Designing a minibinder against a phage gp6-like head-tail connector protein

A tyrosine sits in a loop just beyond a helix of our target, a phage gp6-like head-tail connector protein from Bacillales, and a 66-residue minibinder gathers several side chains around its ring. The structures and outcomes here all come from computation, and none has been checked by experiment.

Target sequence: MIHMTVDENIVKEFKEHVRISHDSENDSLKRKLVASYADIQEKCGSFDINKHSRGKELVFERTRYVINDALEYFDKNFISQLNSLSFELYEPSEEGASDETF

Starting binder: SPTEELRAEIREKVAKFEPQLRQIVRLNLDVLKDPRDLLGMLEQFYAIHGDGNVKRLIEMVEEFLA

Modelled complex:
């Protein structure tokens, strides 16, 4: 339904966060932010990046790691924050043996 | 090695769990030097939610660490 809600405002906020002042890389930055948003949600659970500031911070930090060619260190360096987000977003559900396993 | 075999077993068995639980376990297995420390994290998770699926996950992990 809603794919990724990374809009131009999120790109602008990210650029301010990392102090990029030009517009020449906006499409590339947006793609990286979309990828990071998807990755954080896959690991931790769904959230609205426009309303959840801790989730947004993790998306920004992952994207900074991507830009700095350091992505391999992100999970280890942020494991405590990733776990905390996961605990917050966790939605207990019925035993789901039928949907994914067979 | 026994440690790597333990990681592989846990990773295989969590595939049956809810996606959120599966992903948090897999993430922590990639980060933890000793997979036996996974129980401490799961116990905290259970203390917050009290969810039966988290309890079953703890029980599964305990079987490998016995």
């Amino acid at each position: 339904m809603i794919h990724m809600t990374v809009d131009e405002n999120i790109v602008k906020e990210f650029k301010e966060h990392v102090r990029i002042s030009h517009d020449s890389e906006n499409d590339s930055l947006k793609r990286k932010l979309v990828a990071s948003y998807a990755d954080i949600q896959e690991k931790c659970g769904s959230f609205d990046i426009n309303k959840h500031s801790r989730g947004k911070e993790l998306v920004f930090e992952r994207t900074r790691y991507v830009i700095n060619d350091a992505l391999e260190y992100f999970d280890k360096n942020f494991i405590s924050q990733l776990n905390s987000l996961s605990f917050e977003l966790y939605e207990p559900s019925e035993e789901g043996a039928s949907d994914e396993t067979f | 090695s026994p440690t790597e075999e333990l990681r592989a077993e846990i990773r295989e068995k969590v595939a049956k769990f809810e996606p959120q639980l599966r992903q948090i376990v897999r993430l922590n297995l990639d980060v933890l030097k000793d997979p036996r420390d996974l129980l401490g994290m799961l116990e905290q998770f259970y203390a917050i939610h009290g969810d039966g699926n988290v309890k079953r996950l703890i029980e599964m992990v305990e079987e490998f660490l016995a």

That tyrosine is Tyr90. Together with the target's Phe87, it meets the binder's third helix, while the second helix runs past target Lys43, Ile79 and Asn83. Each mutant is built from and compared with the parent sequence, meaning the best binder so far.

1. Would ordering E18G with Q23R give me a better binder than I have now? Prediction: yes, a better binder, which becomes the parent sequence. Arg23, in helix 2, still lies against target Lys43 and adds hydrogen bonds to the backbone of Glu42 and Lys43. In the preceding loop, Glu18's bond to target Ser93 gives way to one from Gly18's backbone to Glu95. The pose also shifts, so neither mutation can take sole credit.

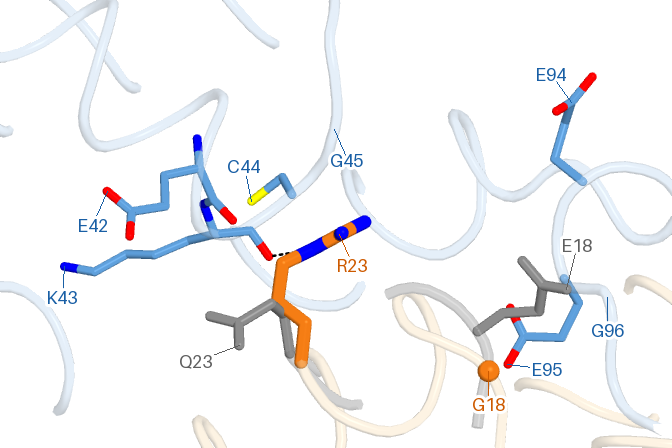
Q23R and E18G near target Glu42, Lys43 and Glu95, with old side chains gray, new ones orange and target residues blue. Here and below, any dashes link polar atoms that lie close in one sampled model; some don't hold up in repeat predictions, and the text doesn't count them.

2. Do P19I and H49F push affinity up or down? Prediction: down. Position 19 only grazes target Glu95 either way. In helix 3, Phe49 rests on target Phe87 and Tyr90 but cannot make His49's hydrogen bond to the Phe87 backbone, a plausible cost.

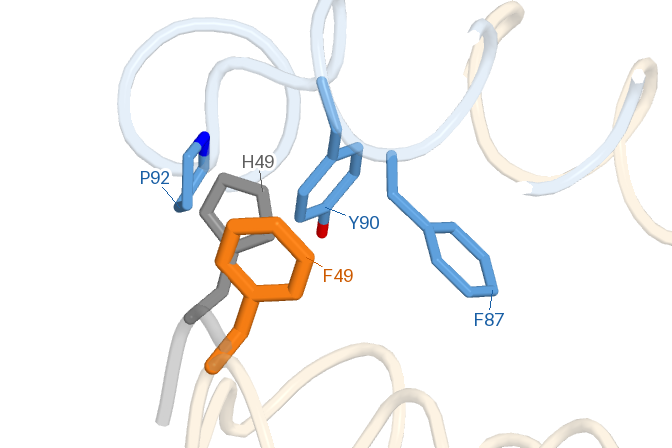
H49F beside target Phe87, Tyr90 and Pro92.

3. Do L21H and R23I undermine what the parent sequence does well? Prediction: yes, severely. His21 gains a hydrogen bond to target Tyr90 but loses Leu21's contacts with Glu95. Ile23 still touches target Lys43, yet has no polar group to bond with the backbone there. Either helix 2 mutation could be responsible.

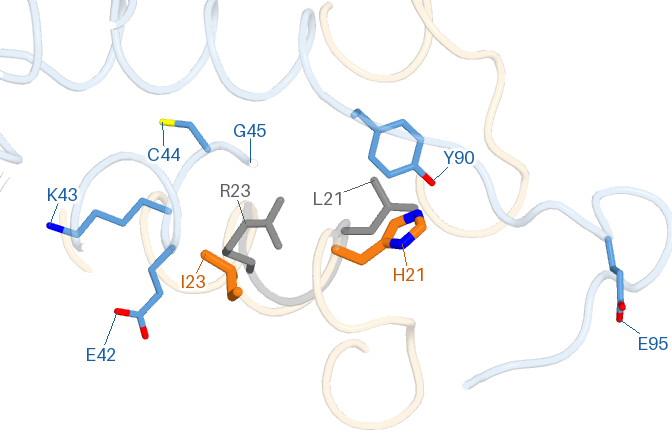
R23I and L21H with target Glu42, Lys43, Tyr90 and Glu95.

4. Is the P19H, N28H, M41T mutant expected to keep, gain or lose binding? Prediction: likely to lose a great deal. His19 remains peripheral, His28 preserves Asn28's contacts with target Ile79 and Asn83, and Thr41 touches Phe87 as methionine does. The contacts do not explain the drop.

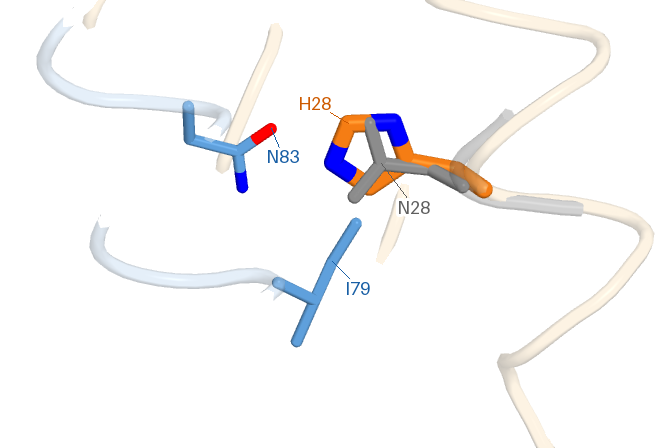
N28H next to target Ile79 and Asn83.

5. What is the effect of L27F on binding? Prediction: positive, and the mutation is carried forward. This helix 2 position keeps touching target Lys43, Asp75 and Leu82, while Ile79 loses it and meets binder Leu32. Arg23 moves one backbone bond from target Glu42 to Cys44. The broader ring probably fills the space between the target's helices better than leucine.

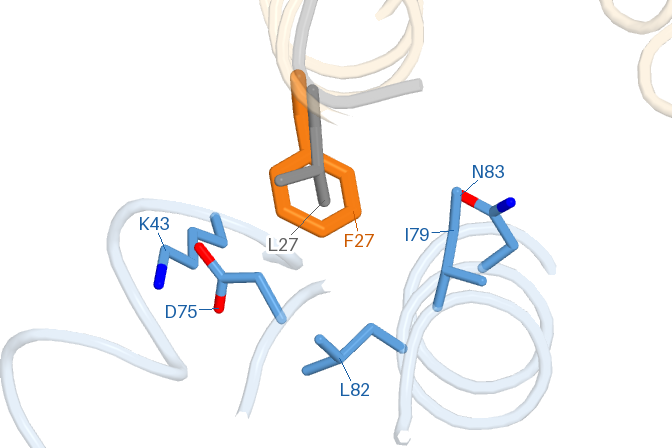
L27F among target Lys43, Asp75, Ile79 and Leu82.

6. Would ordering Q20E with E43R get me a better binder? Prediction: no, a much worse one. Binder position 43 has no lasting target contact in either form. Glu20 keeps Gln20's contacts with target Tyr90 and Glu91, but binder residues 18, 20 and 21 all give up contacts with Glu95. An added negative charge may be unwelcome beside this acidic stretch.

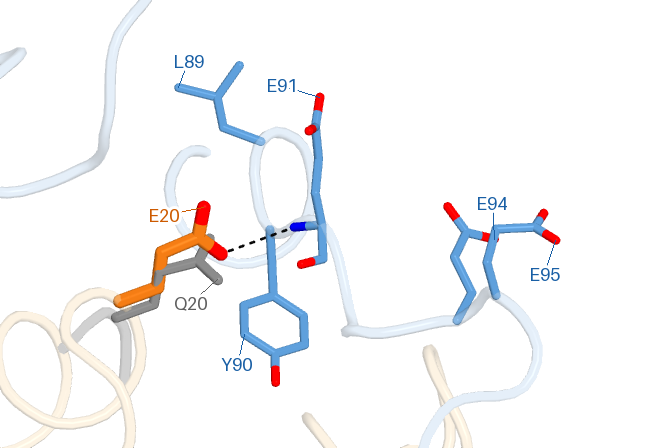
Q20E near target Tyr90, Glu91 and Glu95.

7. Which way do G18P and R23A move affinity? Prediction: down. Proline has no backbone NH to donate, and position 18 trades its bond to target Glu95 for contact with Ser93. Ala23 is too short to make arginine's bonds to the target backbone at Lys43 and Cys44. The binder thus loses polar links at two places at once.

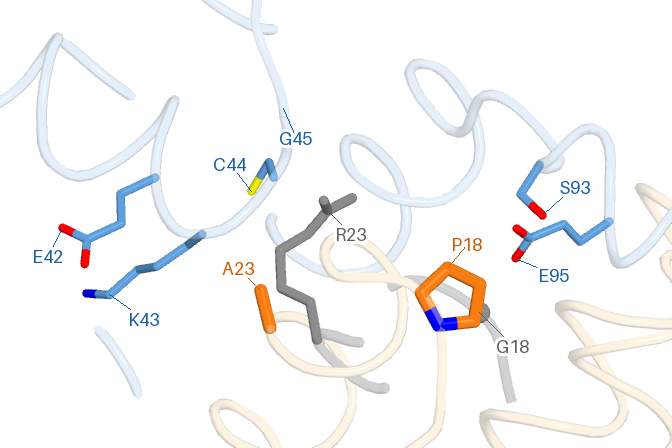
R23A and G18P with target Lys43, Cys44, Ser93 and Glu95.

8. Does M60L undermine the parent sequence? Prediction: no, it keeps pace, and the parent is retained. Neither side chain at this helix 4 position touches the target consistently. Nearby binder Arg56 picks up target Phe102, with no evident benefit.

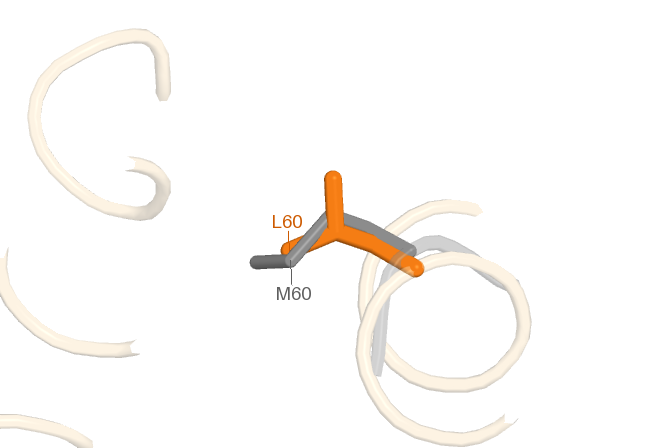
M60L, with no target residue close enough to be drawn.

9. Should the Q20G, G40A, D51N mutant keep, gain or lose binding? Prediction: likely to gain, and all three mutations join the parent sequence. Gly20 gives up glutamine's contacts with target Tyr90 and Glu91 but keeps the backbone bond to Glu95. Asn51, in a loop, loses aspartate's hydrogen bond to Tyr90, and Ala40 stays out of the interface. Meanwhile binder Ile24 gains contact with target Phe87 and Tyr90, and Lys13 with Phe102. Repacking, one fewer negative charge or alanine's preference for helices could each contribute.

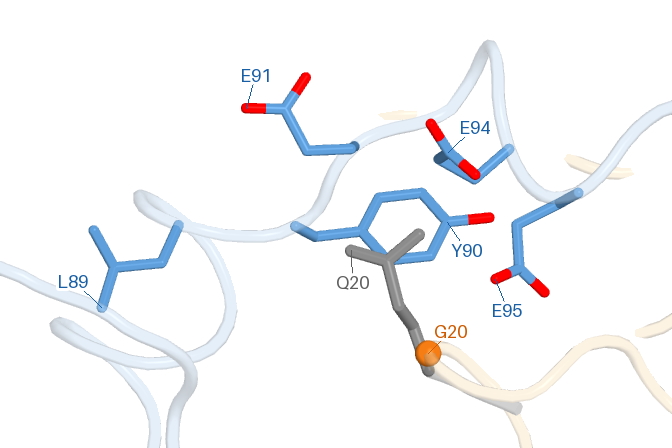
Q20G beside target Tyr90, Glu91 and Glu95.

10. How do G20Q, R23Q and N51V affect binding? Prediction: neutral, so the parent stays. Gln20 recovers target Tyr90 and bonds to the backbone of Leu89 and Glu91, while Val51 leans on Tyr90 and Asp99. Gln23 loses arginine's backbone bonds. Gains may offset losses here, and Arg23 appears dispensable in this combination.

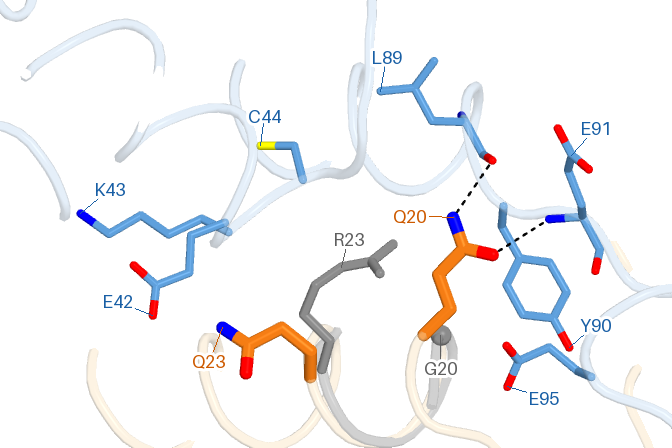
G20Q and R23Q with target Lys43, Cys44, Leu89, Tyr90 and Glu91.

11. Would a binder ordered with G18P, N53D and M60L improve on mine? Prediction: no, an equivalent binder. Pro18 rests against target Glu95 without the hydrogen bond. In helix 4, Asp53 drops asparagine's bond to the target Glu100 backbone, and Leu60 loses the Phe102 contact that Met60 now makes. These links to the target's tail seem optional, and proline's tolerance here points toward R23A as the cost in mutant 7.

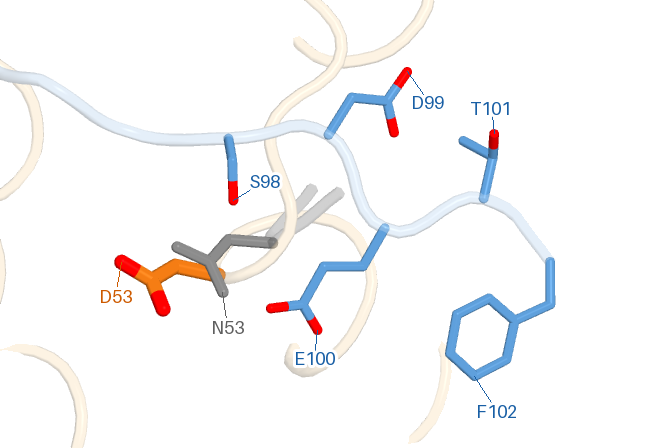
N53D near target Asp99, Glu100 and Phe102.

12. Do K13I and L57N raise or lower affinity? Prediction: they lower it. Lys13 in helix 1 and Leu57 in helix 4 both touch target Phe102, and neither replacement does. Since mutant 11 sheds several Phe102 contacts harmlessly, the cause may instead be polar asparagine unsettling the binder's own packing.

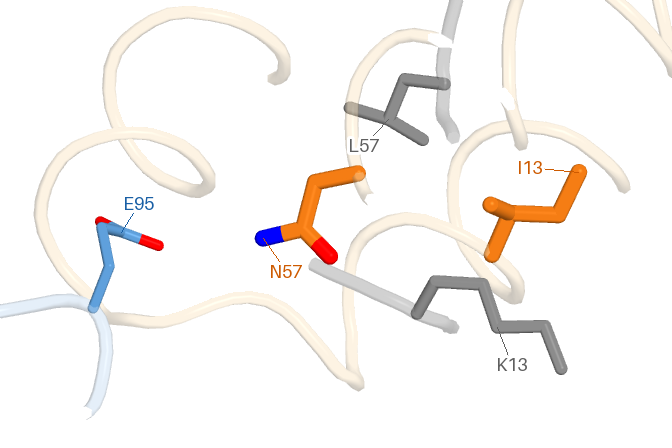
L57N and K13I near target Glu95, with the old binder laid onto the new pose.

13. Does F17T weaken what the parent sequence does well? Prediction: no, it holds level and is not adopted. The smaller threonine still reaches target Phe102 from its loop. Binder Asn51 gains a hydrogen bond to Tyr90, while Gly18 and Asn53 lose theirs to the tail. An aromatic ring looks unnecessary at position 17.

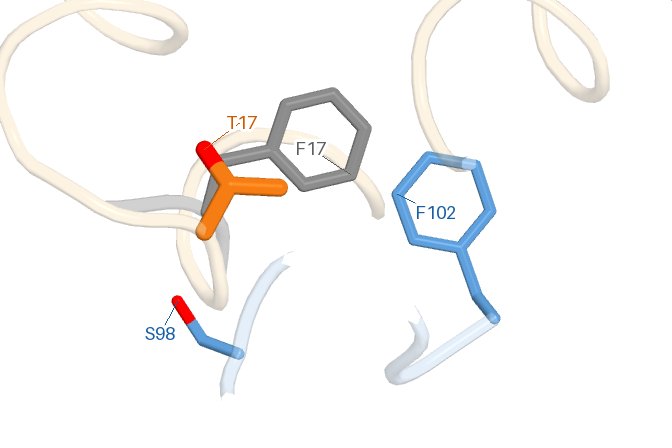
F17T beside target Ser98 and Phe102.

14. Is binding likely to be kept, gained or lost with L21F, L32M and F45Y? Prediction: lost, by a wide margin. Phe21 lacks Leu21's backbone bond to target Glu95, and Gly18's goes too. Met32, in a loop, still touches target Ile79, and Tyr45, in helix 3, still meets Phe87 and Tyr90. Its added hydroxyl may fit poorly among those rings, though the three mutations cannot be separated.

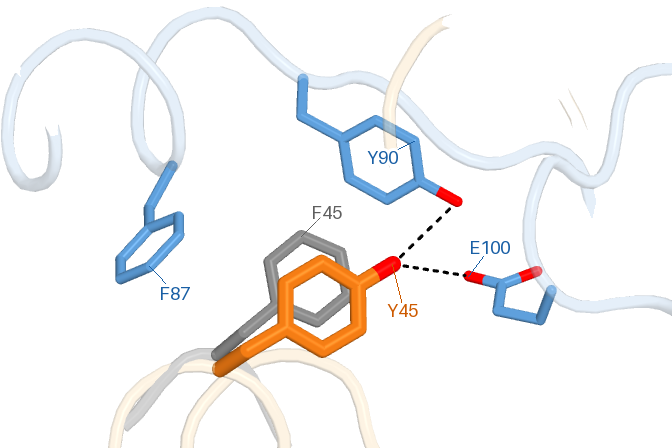
F45Y with target Phe87, Tyr90 and Glu100.

15. What effect do F17Y and R23Y have on binding? Prediction: negative. Tyr17 leaves target Phe102 and only brushes Ser98, and binder Lys13, Arg56 and Leu57 also lose Phe102. Tyr23 lies against target Glu42 and Lys43 without arginine's hydrogen bonds, so bulk alone seems a poor substitute.

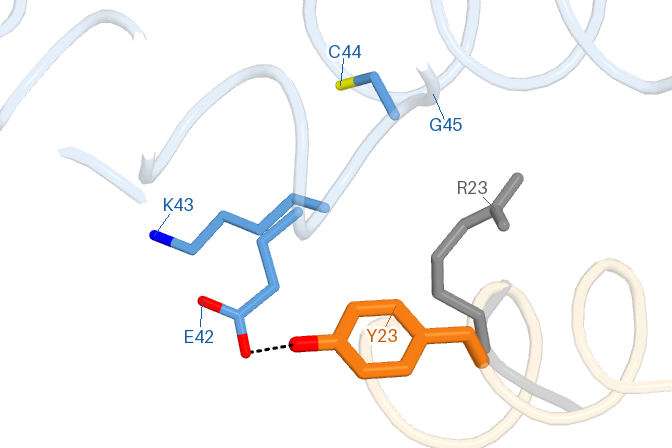
R23Y beside target Glu42, Lys43 and Cys44.

16. Would ordering K16A with L57M give me a better binder? Prediction: no, a comparable one, so the parent stands. Ala16, in helix 1, scarcely reaches target Thr101. Met57 keeps leucine's contact with Phe102, and binder Asn53 shifts its bond from Glu100 to Thr101. This fits the idea that position 57 prefers a hydrophobic side chain.

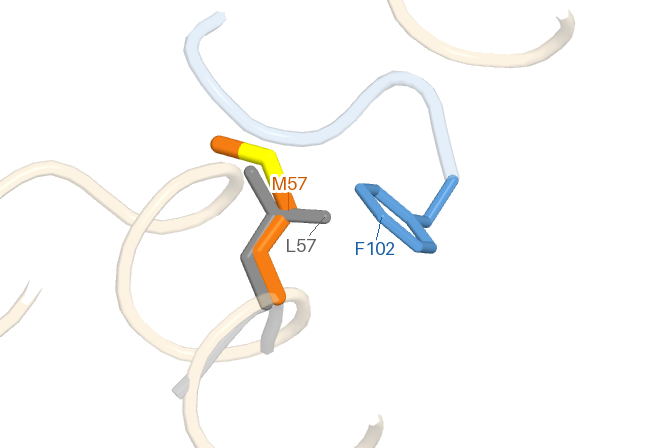
L57M against target Phe102.

17. Does N51I push affinity up or down? Prediction: neither direction, it seems. Isoleucine settles against target Tyr90, which asparagine hardly touches, and binder Leu21 regains that ring, while Gly18 loses its bond to Glu95. Extra contact at this loop position brings no clear reward.

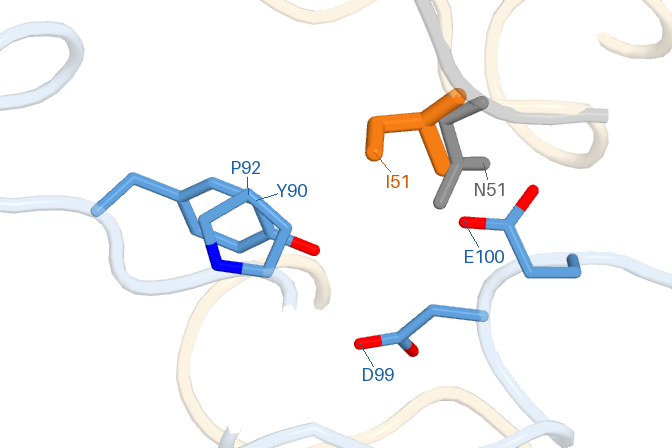
N51I near target Tyr90, Pro92 and Asp99.

18. Do L32K and F45Y undercut the parent sequence? Prediction: yes, heavily. Lys32 still touches target Ile79 but brings a charge to a hydrophobic contact. Tyr45 keeps target Phe87 and loses Tyr90, as does binder Ile24. The drop comes with Leu21 intact, which directs suspicion to positions 32 and 45.

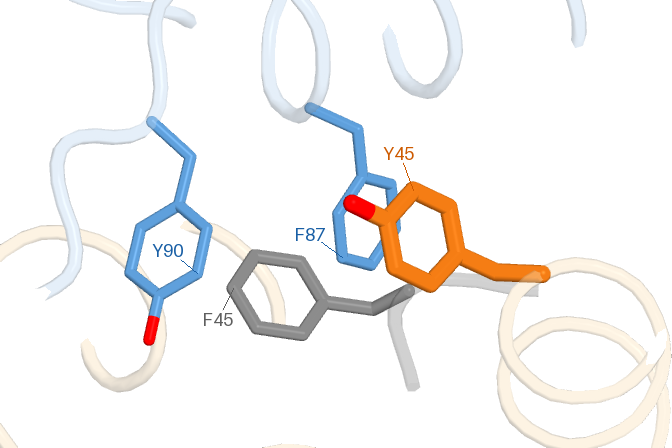
F45Y beside target Phe87 and Tyr90.

19. Will the L21R, L32F, F45Y mutant keep, gain or lose binding? Prediction: likely to lose it substantially. Arg21 adds salt bridges to target Glu95 and Asp99, both Arg21 and Tyr45 hydrogen-bond to Tyr90, and Phe32 keeps Ile79. However, binder Ile24 loses target Ser86 and Val31 loses Asp75. The new polar bonds may not repay disturbed packing. F45Y recurs in three large drops, but always alongside a mutation of Leu32.

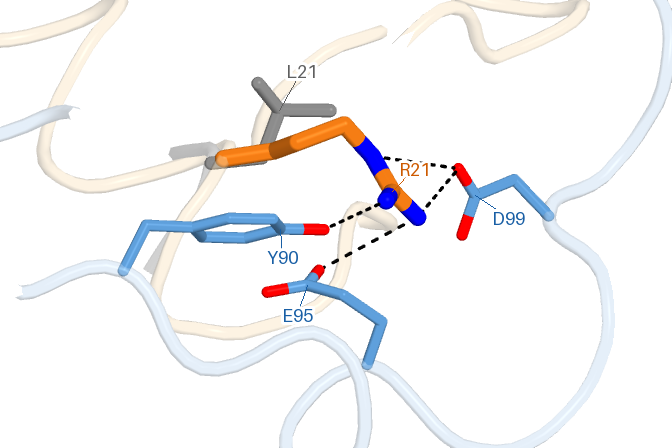
L21R with target Tyr90, Glu95 and Asp99.

The best design overall is mutant 9, carrying E18G, Q20G, Q23R, L27F, G40A and D51N. It is predicted to bind far better than the starting binder, with a confidently modelled interface.

Final binder: SPTEELRAEIREKVAKFGPGLRRIVRFNLDVLKDPRDLLAMLEQFYAIHGNGNVKRLIEMVEEFLA

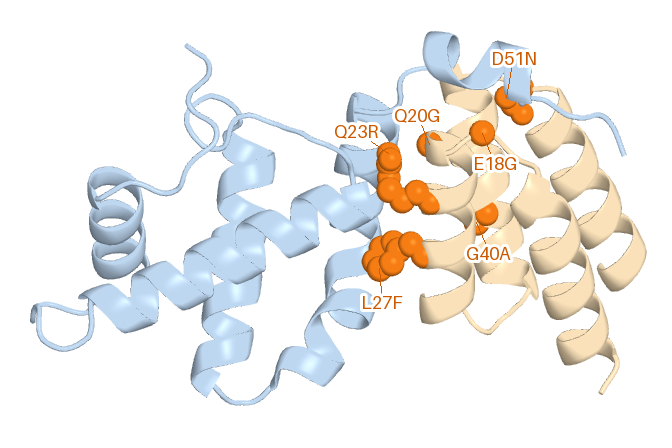
The final complex, with the target pale blue, the binder pale orange and side chains that differ from the start as orange spheres.

The predictions favor a largely hydrophobic face against the target's helices and Tyr90. Binder Ile24, Met41, Phe45 and Ile48 surround target Phe87, with His49 bonding to its backbone. Phe27, Val31 and Leu32 cover the patch around target Ile79, beside Asn28's bond to Asn83. Phenylalanine at 27 is the one improvement traced to a single mutation.

At the edges, the models favor arginine at binder position 23, bonding to the target backbone at Lys43 and Cys44, and a backbone at 18 to 21 that can reach Glu95. Contacts with the target's tail around Phe102 are more negotiable, as are binder positions 17, 51 and 60, though 57 seems best kept hydrophobic.

The predictions argue against an acid at binder position 20, a nonpolar or aromatic residue at 23, tyrosine at 45, and replacing Leu21, Leu32 or His49. Each warning rests on combined mutations, so the individual culprits remain uncertain.